Antibody mutations at a charged patch of a Streptomyces WYL domain

This site poses a mixed chemical problem: a tryptophan and a valine offer nonpolar surface, but lie among aspartates, a glutamate and arginines. A binder has to cover the greasy groups without leaving their charged neighbors short of partners. The target is a WYL domain-containing protein from an unclassified Streptomyces, and the binder is an antibody Fv.

Target sequence: MIRTLRTARRSLRAALAAGRHMVSAAISAHHRLLVRLLAAADTGAVVRIRYQDQHGTVSVRDISPHTLRPTNAGDITVRAFDWRDGEDTTFRTDRIQLAA

Starting design: VH: QVQLQESGPGLVKPSETLSLTCSISGVSISGRVWSWIRQSPGKGLEWIGYILNVEFIYYNPSLKSRLTISVDTSKNQFSLKITSVTAADTAVYYCASAPVRRGVALEYWGQGTPVTVSS VL: EIVLTQSPATLSVSPGGRASLSCRASQSMSKELSWYQQKPGQAPRLVIYGASKLATDISPRFSGSRSGTDFNLTISRMQSGDFAVYFCQQAYDYTVTFGQGTKLEIK

Computed backbone of the complex, before any changes:
Amino acid sequence: MIRTLRTARRSLRAALAAGRHMVSAAISAHHRLLVRLLAAADTGAVVRIRYQDQHGTVSVRDISPHTLRPTNAGDITVRAFDWRDGEDTTFRTDRIQLAA
Amino acid sequence: QVQLQESGPGLVKPSETLSLTCSISGVSISGRVWSWIRQSPGKGLEWIGYILNVEFIYYNPSLKSRLTISVDTSKNQFSLKITSVTAADTAVYYCASAPVRRGVALEYWGQGTPVTVSS
Amino acid sequence: EIVLTQSPATLSVSPGGRASLSCRASQSMSKELSWYQQKPGQAPRLVIYGASKLATDISPRFSGSRSGTDFNLTISRMQSGDFAVYFCQQAYDYTVTFGQGTKLEIK
């Protein structure tokens, strides 16, 4: 019984560490995205993104960022020219992944 | 003080390749869209293709199979090749540019260079 | 592909008058429509972008508007330098098309 409990505690600690690592990696990925979008707004770079809209539809867009702003809800958005649709659009950065 | 200048042969034989270069001065090649447009009496203004910030290239679908647009950032130039030309490719060819944040709102244009496809 | 149809093909206006040029898109598109002025032997010159925004160094006598798929260019108090051919241009879905042009000439 004691060896079984020690094994269970080791498994729980491993799962919690993996969960903390996954959360830290997600925060780091989001941080790198924000840095990339800010740099693009300064330099005039075009960023290729994969975007999931509010309906769950995924699309690939080339965007030219203007500015990043927080919302009242605590999300960060980017106002950018959307080359696919030919207009300025506001994107939620939590719905953006960088694409190749 | 911004200047775009098209250069290349004014006469090209059918089935050969048309090659043009746009030389750029007074503005950085980065941070802009760079486009080729042509104009003929039969077709009016026709978009050929553009490159976004030296990275992403888009072509007119009706011409895409014969087109290559490329950039030489060290020479501050971008170029156009059209293969297998016919009389339908006879036109005045323009290069043009806009800042990437405005979309295709072409604020700078070259003077245009006439190209004739003839035997 | 979006086809832009301009009307009329030719418009005659007296100096000091007002011109109104139409551009209709064949299907729904964004507000990203530009207007260009072209004089004989010259490259096109941008006058309006984003349907209604005035280009750099263009007189505010030029204005643009949109209603659905219909776009208009208005020029008030026509001057001699305004008589030219005008083209509309769109850039939806990574493709660009131009209208066939409206020739604006002295009445």
């Amino acid at each position: 019984m004691i060896r079984t409990l020690r094994t269970a505690r080791r498994s729980l600690r491993a799962a919690l560490a993996a969960g903390r690592h996954m959360v830290s990696a997600a925060i780091s990925a989001h941080h790198r995205l924000l840095v990339r979008l800010l740099a693009a707004a300064d330099t005039g770079a075009v960023v290729r993104i994969r975007y999931q809209d509010q309906h769950g539809t995924v699309s690939v867009r080339d965007i030219s960022p203007h500015t990043l702003r927080p919302t009242n809800a605590g999300d960060i958005t980017v106002r950018a020219f959307d080359w696919r649709d030919g207009e300025d659009t506001t994107f939620r950065t939590d719905r953006i992944q960088l694409a190749a | 003080q911004v200047q775009l200048q098209e250069s290349g042969p004014g006469l090209v034989k059918p089935s050969e390749t048309l090659s043009l270069t746009c030389s750029i001065s007074g503005v950085s090649i980065s941070g802009r869209v760079w486009s080729w447009i042509r104009q003929s009496p039969g077709k009016g203004l026709e978009w050929i293709g553009y490159i976004l910030n030296v990275e992403f290239i888009y072509y007119n679908p009706s011409l895409k199979s014969r087109l290559t647009i490329s950039v030489d950032t060290s020479k501050n130039q971008f170029s156009l090749k059209i293969t297998s030309v016919t009389a339908a490719d006879t036109a005045v060819y323009y290069c043009a540019s806009a800042p990437v944040r405005r979309g295709v709102a072409l604020e700078y244009w070259g003077q245009g260079t006439p190209v004739t496809v003839s035997s | 592909e979006i086809v832009l149809t301009q009307s009329p093909a030719t418009l005659s206006v007296s100096p000091g008058g007002r011109a109104s040029l139409s551009c209709r898109a064949s299907q729904s598109m964004s507000k990203e429509l530009s207007w260009y002025q072209q004089k004989p032997g010259q490259a096109p010159r941008l006058v309006i972008y984003g349907a209604s925004k005035l280009a750099t160094d263009i007189s505010p006598r030029f204005s643009g508007s949109r209603s659905g798929t219909d776009f208009n260019l208005t020029i008030s108090r026509m001057q001699s330098g305004d008589f030219a051919v005008y083209f509309c241009q769109q850039a939806y879905d990574y493709t660009v098309t131009f209208g066939q042009g409206t020739k604006l000439e002295i009445k």

Residues are numbered sequentially along each chain, without an antibody numbering scheme. All structures and binding changes here come from computation, and none has been checked by measurement. Each design is built from and compared with the best so far, called the working design.

1. What does light-chain S30V+Y94Q do? Prediction: The design binds more weakly. In the starting design, light-chain S30 hydrogen-bonds to the target backbone at D85 and G86, while light-chain Y94 bonds to it at D62 and R84 and rests against target W83. The mutant has no reliable pose, and the two mutations' effects cannot be separated.

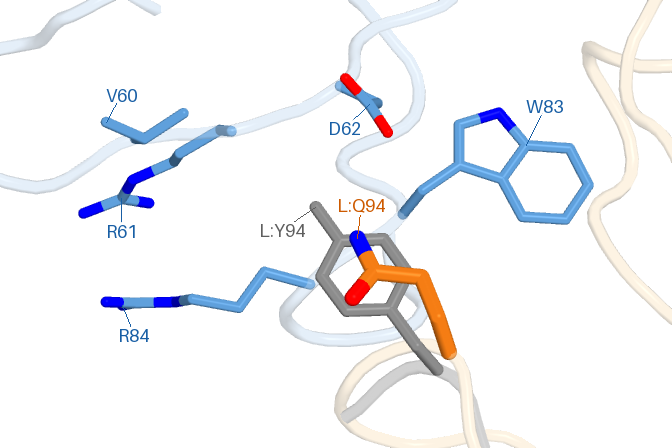
Light-chain Y94Q near target D62, W83 and R84, with the old side chain gray, the new one orange and target residues blue. Throughout, dashed lines are the polar contacts of just the one model drawn; a bond that most other predictions lack is treated as absent in the text.

2. What about light-chain S30Q alone? Prediction: It is a poorer binder. Glutamine can hydrogen-bond, but may be too long to replace serine against the target's D85–G86 backbone. That is a guess, since the pose is again uncertain.

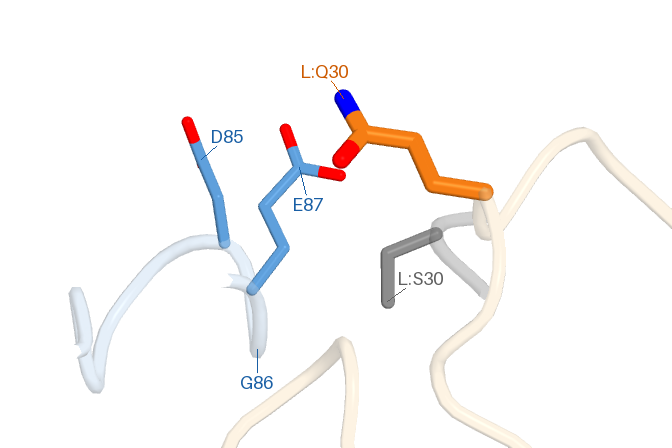
Light-chain S30Q, laid onto the earlier design's pose, near target D85, G86 and E87.

3. How does heavy-chain F56N fare? Prediction: It binds more tightly and becomes the working design. The phenylalanine in CDR-H2 lay against target V46, R48 and D62. Asparagine instead hydrogen-bonds to R48 and D62, suggesting that this charged pair prefers a polar partner to a nonpolar ring.

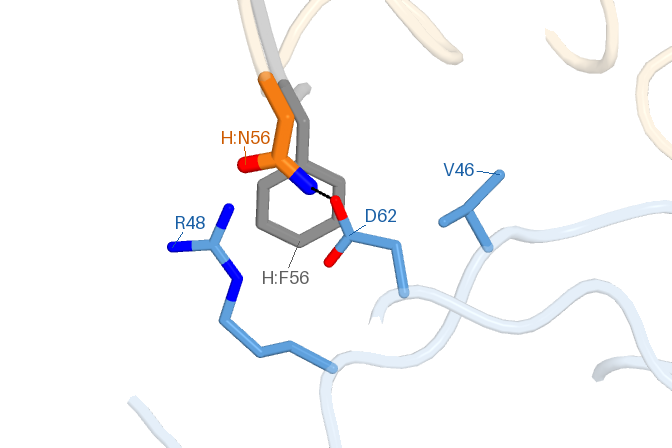
Heavy-chain F56N beside target V46, R48 and D62.

4. What follows from light-chain Y92K? Prediction: A gain, and the mutation is kept. Both side chains lie against target D85, and light-chain S30 now also touches target E87. No salt bridge appears here, but a positive charge plausibly suits this acidic loop.

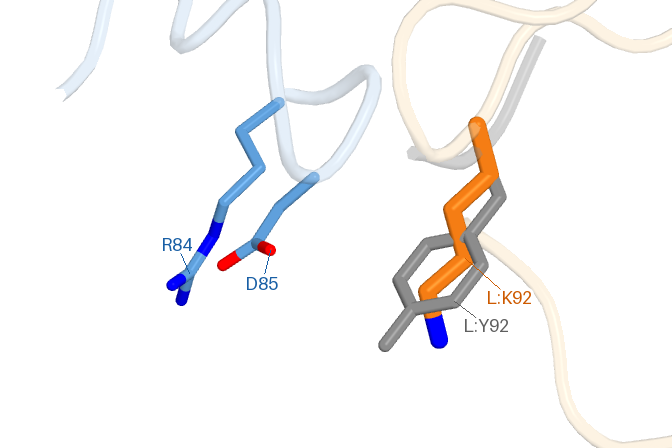
Light-chain Y92K beside target R84 and D85.

5. What happens with heavy-chain L52Y + light-chain Y94A? Prediction: A large loss. The new tyrosine keeps leucine's contacts and adds a hydrogen bond to target D62. Alanine, however, gives up the bond to D62's backbone and hardly reaches target W83 and R84. Heavy-chain Y58 also loses its bonds to target R48 and D62. Removing the light-chain ring may be the main cost, though this pair cannot establish that.

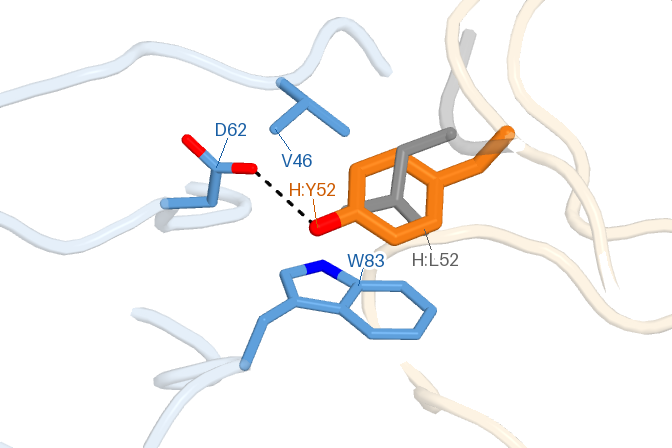
Heavy-chain L52Y beside target V46, D62 and W83.

6. How does heavy-chain N56E compare? Prediction: It binds more weakly. Glutamate forms a salt bridge with target R48 but drops asparagine's hydrogen bond to target D62. Placing one carboxylate near another may cost more than the bridge returns.

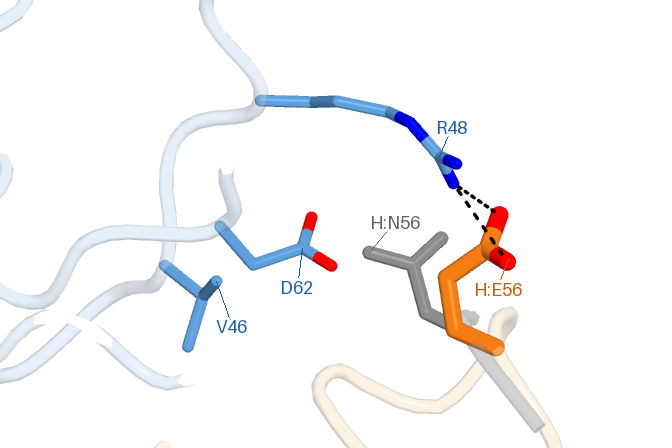
Heavy-chain N56E beside target V46, R48 and D62.

7. And heavy-chain N56H? Prediction: Binding is essentially unchanged, so asparagine stays. Histidine leans on target R48 and hydrogen-bonds to it instead of D62. A largely neutral, polar side chain seems able to serve either member of the pair.

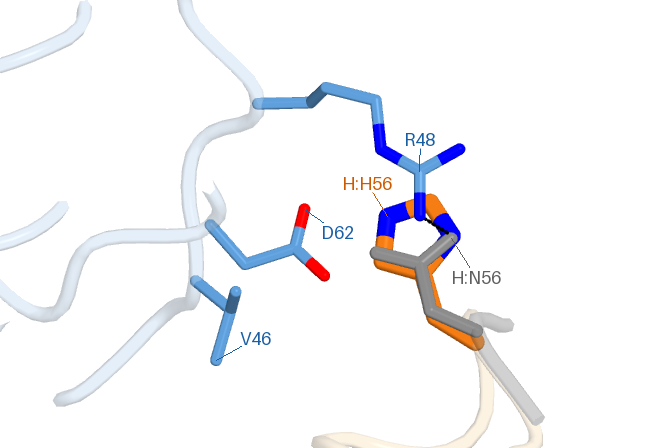
Heavy-chain N56H beside target V46, R48 and D62.

8. What does light-chain Y94N do? Prediction: The design binds much more weakly. Asparagine loses the hydrogen bond to the backbone of target D62 and only grazes W83 and R84. This single mutation isolates the tyrosine's importance, which probably lies in combining a broad ring with a far-reaching hydroxyl.

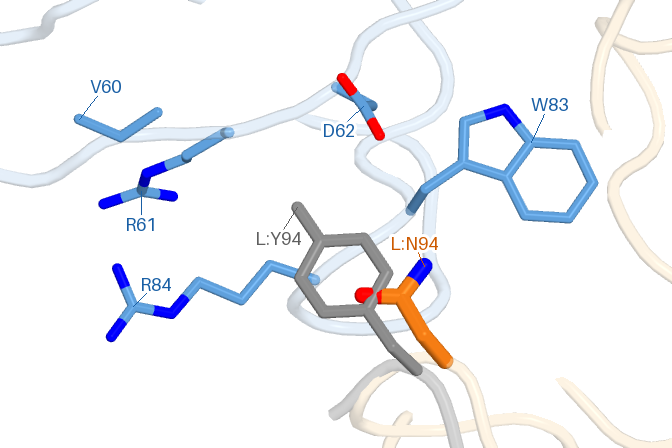
Light-chain Y94N near target D62, W83 and R84.

9. What comes of heavy-chain N56L + light-chain K92D? Prediction: A far poorer binder, with no dependable pose. Leucine cannot keep the hydrogen bond to target D62, and aspartate puts a negative charge where lysine met target D85. Either could be responsible.

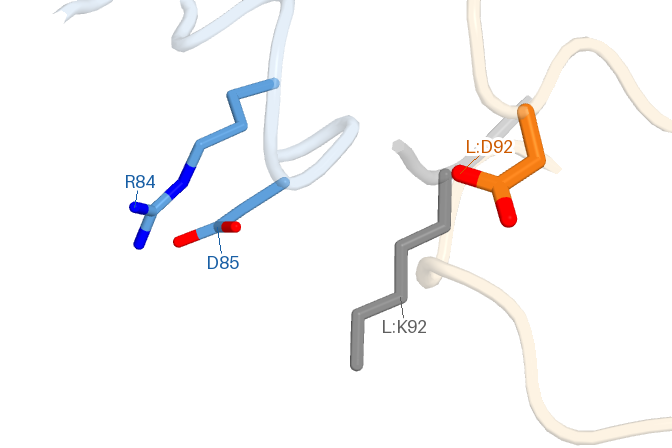
Light-chain K92D near target R84 and D85.

10. What is the effect of heavy-chain G103R? Prediction: A large loss. Glycine scarcely contacted target F81 and W83, whereas arginine lies against F81, hydrogen-bonds to H66 and forms a salt bridge with D88. But heavy-chain V100 loses its backbone bond and packing with target S64, and heavy-chain Y50 leaves target W83. The added bulk apparently unseats existing contacts.

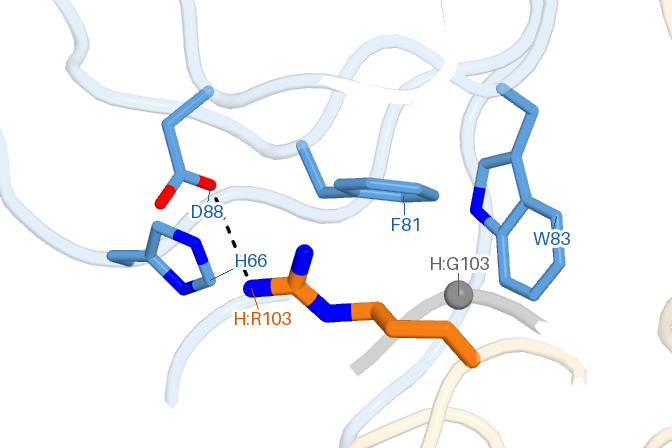
Heavy-chain G103R among target H66, F81, W83 and D88.

11. How does heavy-chain V100L + light-chain E32Y perform? Prediction: It binds more weakly. Leucine keeps the backbone bond to target S64 but trades packing there for target A45. Tyrosine removes a like-charge encounter with target D88, hydrogen-bonds to it and reaches F81. Meanwhile, light-chain S30 loses packing on target G86, and light-chain K31 its backbone bond to target E87. Those losses may outweigh the additions, but neither mutation can be singled out.

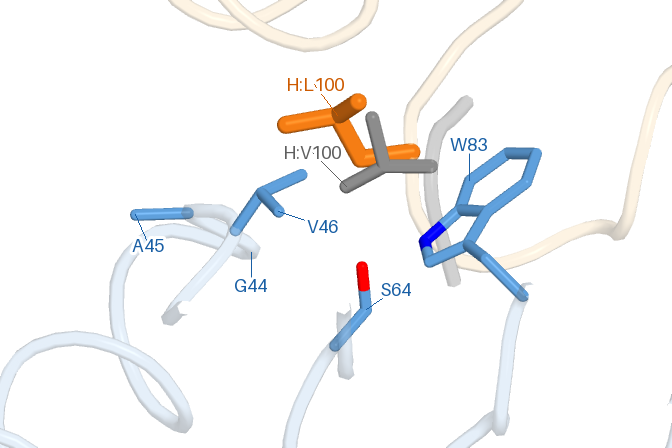
Heavy-chain V100L among target G44, A45, V46, S64 and W83.

12. What does heavy-chain N53I bring? Prediction: A loss. Isoleucine touches target V46 just as asparagine did. A nonpolar side chain might seem a natural partner for valine, and the contacts do not explain the result.

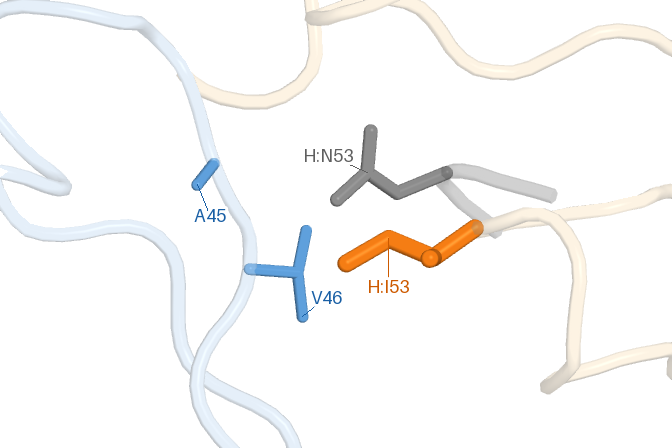
Heavy-chain N53I beside target A45 and V46.

13. What happens with light-chain E32S+Y94R? Prediction: Binding is much weaker. Serine exchanges contact with target E87 for packing and a backbone bond at G86. Arginine forms a salt bridge with target D62 but approaches the positive R48 and abandons tyrosine's packing on W83 and R84. Heavy-chain N56 also loses its bond to D62, and heavy-chain V100 its contact with W83. The result fits a need for the tyrosine, although serine may contribute.

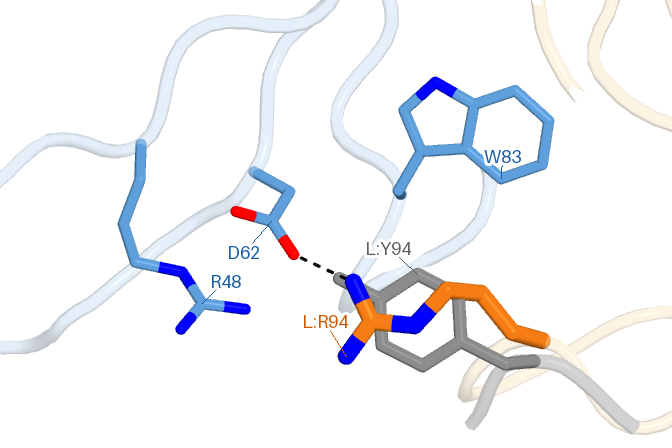
Light-chain Y94R, with the old binder laid onto the new pose, near target R48, D62 and W83.

14. How does light-chain E32H fare? Prediction: It is a poorer binder. Histidine removes the negative charge near target D88 and touches F81, G86 and E87. As in design 11, light-chain S30 loses packing on G86 and light-chain K31 its backbone bond to E87. A ring here may disturb how CDR-L1 sits.

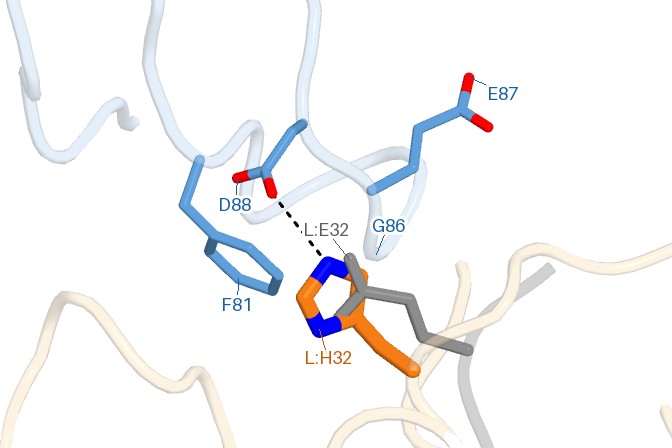
Light-chain E32H among target F81, G86, E87 and D88.

15. What results from heavy-chain R101K + light-chain A91L? Prediction: A gain, making this the working design. Lysine keeps arginine's contact with target H66, packs against A41 and hydrogen-bonds to its backbone. Leucine reaches target F81, W83 and G86, where alanine made almost no contact. Light-chain K92 also gains a salt bridge with target D85. Closer fit at either position could account for the improvement.

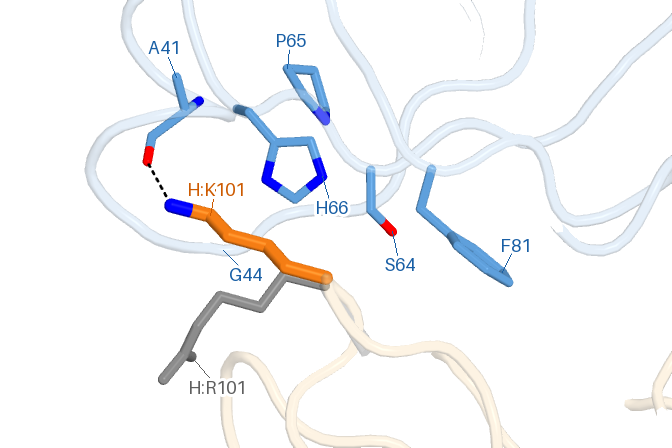
Heavy-chain R101K near target A41, S64, P65 and H66.

16. What does light-chain L91E do? Prediction: Binding is about the same, and leucine stays. Glutamate touches target F81 but not W83 or G86, and light-chain K92 loses its salt bridge. Heavy-chain L52 and N53 regain contact with target D62 and V46, respectively, perhaps compensating. Leucine's packing therefore appears dispensable.

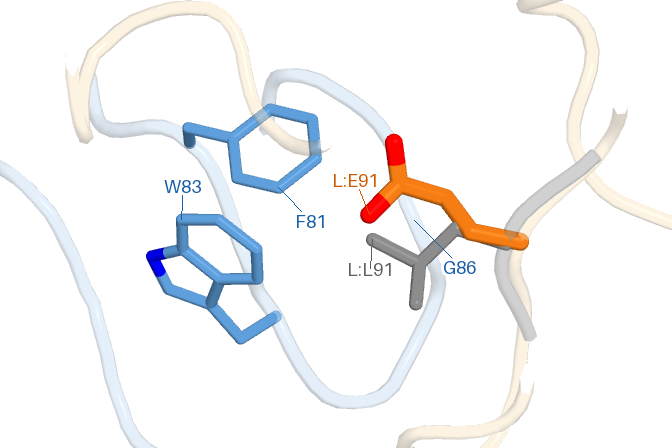
Light-chain L91E near target F81, W83 and G86.

17. How does heavy-chain Y50L+L52Y compare? Prediction: There is no clear change, so neither mutation is kept. Leucine at 50 nearly loses contact with target W83, while tyrosine at 52 keeps contact with V46 and W83 and adds a hydrogen bond to D62. The effects may cancel. Tolerance of L52Y here also points toward light-chain Y94A as the problem in design 5.

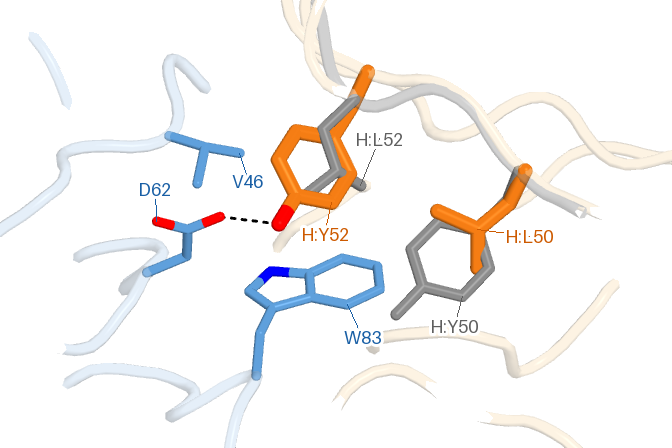
Heavy-chain Y50L+L52Y beside target V46, D62 and W83.

The best overall is design 15, which carries heavy-chain F56N+R101K and light-chain A91L+Y92K. It has a confidently modelled interface and is predicted to bind much more tightly than the starting design.

Final design: VH: QVQLQESGPGLVKPSETLSLTCSISGVSISGRVWSWIRQSPGKGLEWIGYILNVENIYYNPSLKSRLTISVDTSKNQFSLKITSVTAADTAVYYCASAPVKRGVALEYWGQGTPVTVSS VL: EIVLTQSPATLSVSPGGRASLSCRASQSMSKELSWYQQKPGQAPRLVIYGASKLATDISPRFSGSRSGTDFNLTISRMQSGDFAVYFCQQLKDYTVTFGQGTKLEIK

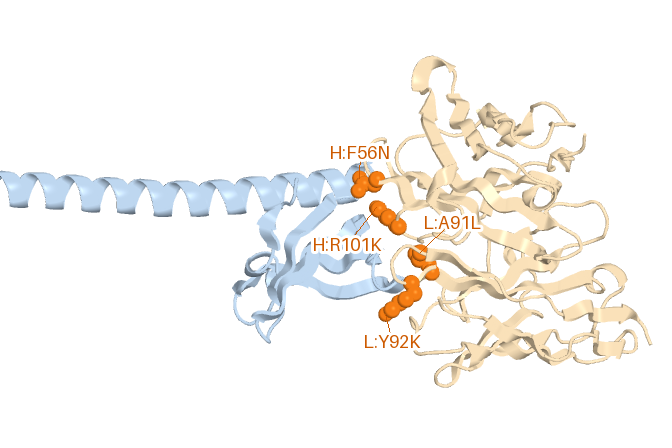
The whole final complex, with the target pale blue, the binder pale orange and side chains that differ from the start as orange spheres.

What does this target want from a binder? The predictions favor surrounding target W83 with nonpolar and aromatic side chains, here heavy-chain V33, Y50, L52, V100 and V104 and light-chain L91 and Y94. Light-chain Y94 has the strongest support, since every design replacing it is a poorer predicted binder.

At target R48 and D62, the predictions favor neutral hydrogen-bonding partners: asparagine or histidine at heavy-chain 56, alongside heavy-chain Y58. Along the acidic D85–D88 stretch, they favor lysine at light-chain 92, serine at light-chain 30 and intact backbone hydrogen bonds. Lysine at heavy-chain 101 fits near target A41 and H66, though its benefit is not isolated, and light-chain 91 accepts leucine or glutamate.

They disfavor glutamate at heavy-chain 56, isoleucine at heavy-chain 53, arginine in place of heavy-chain G103 and rings at light-chain 32. On this surface, a new salt bridge that displaces existing packing or hydrogen bonds tends to be a predicted loss.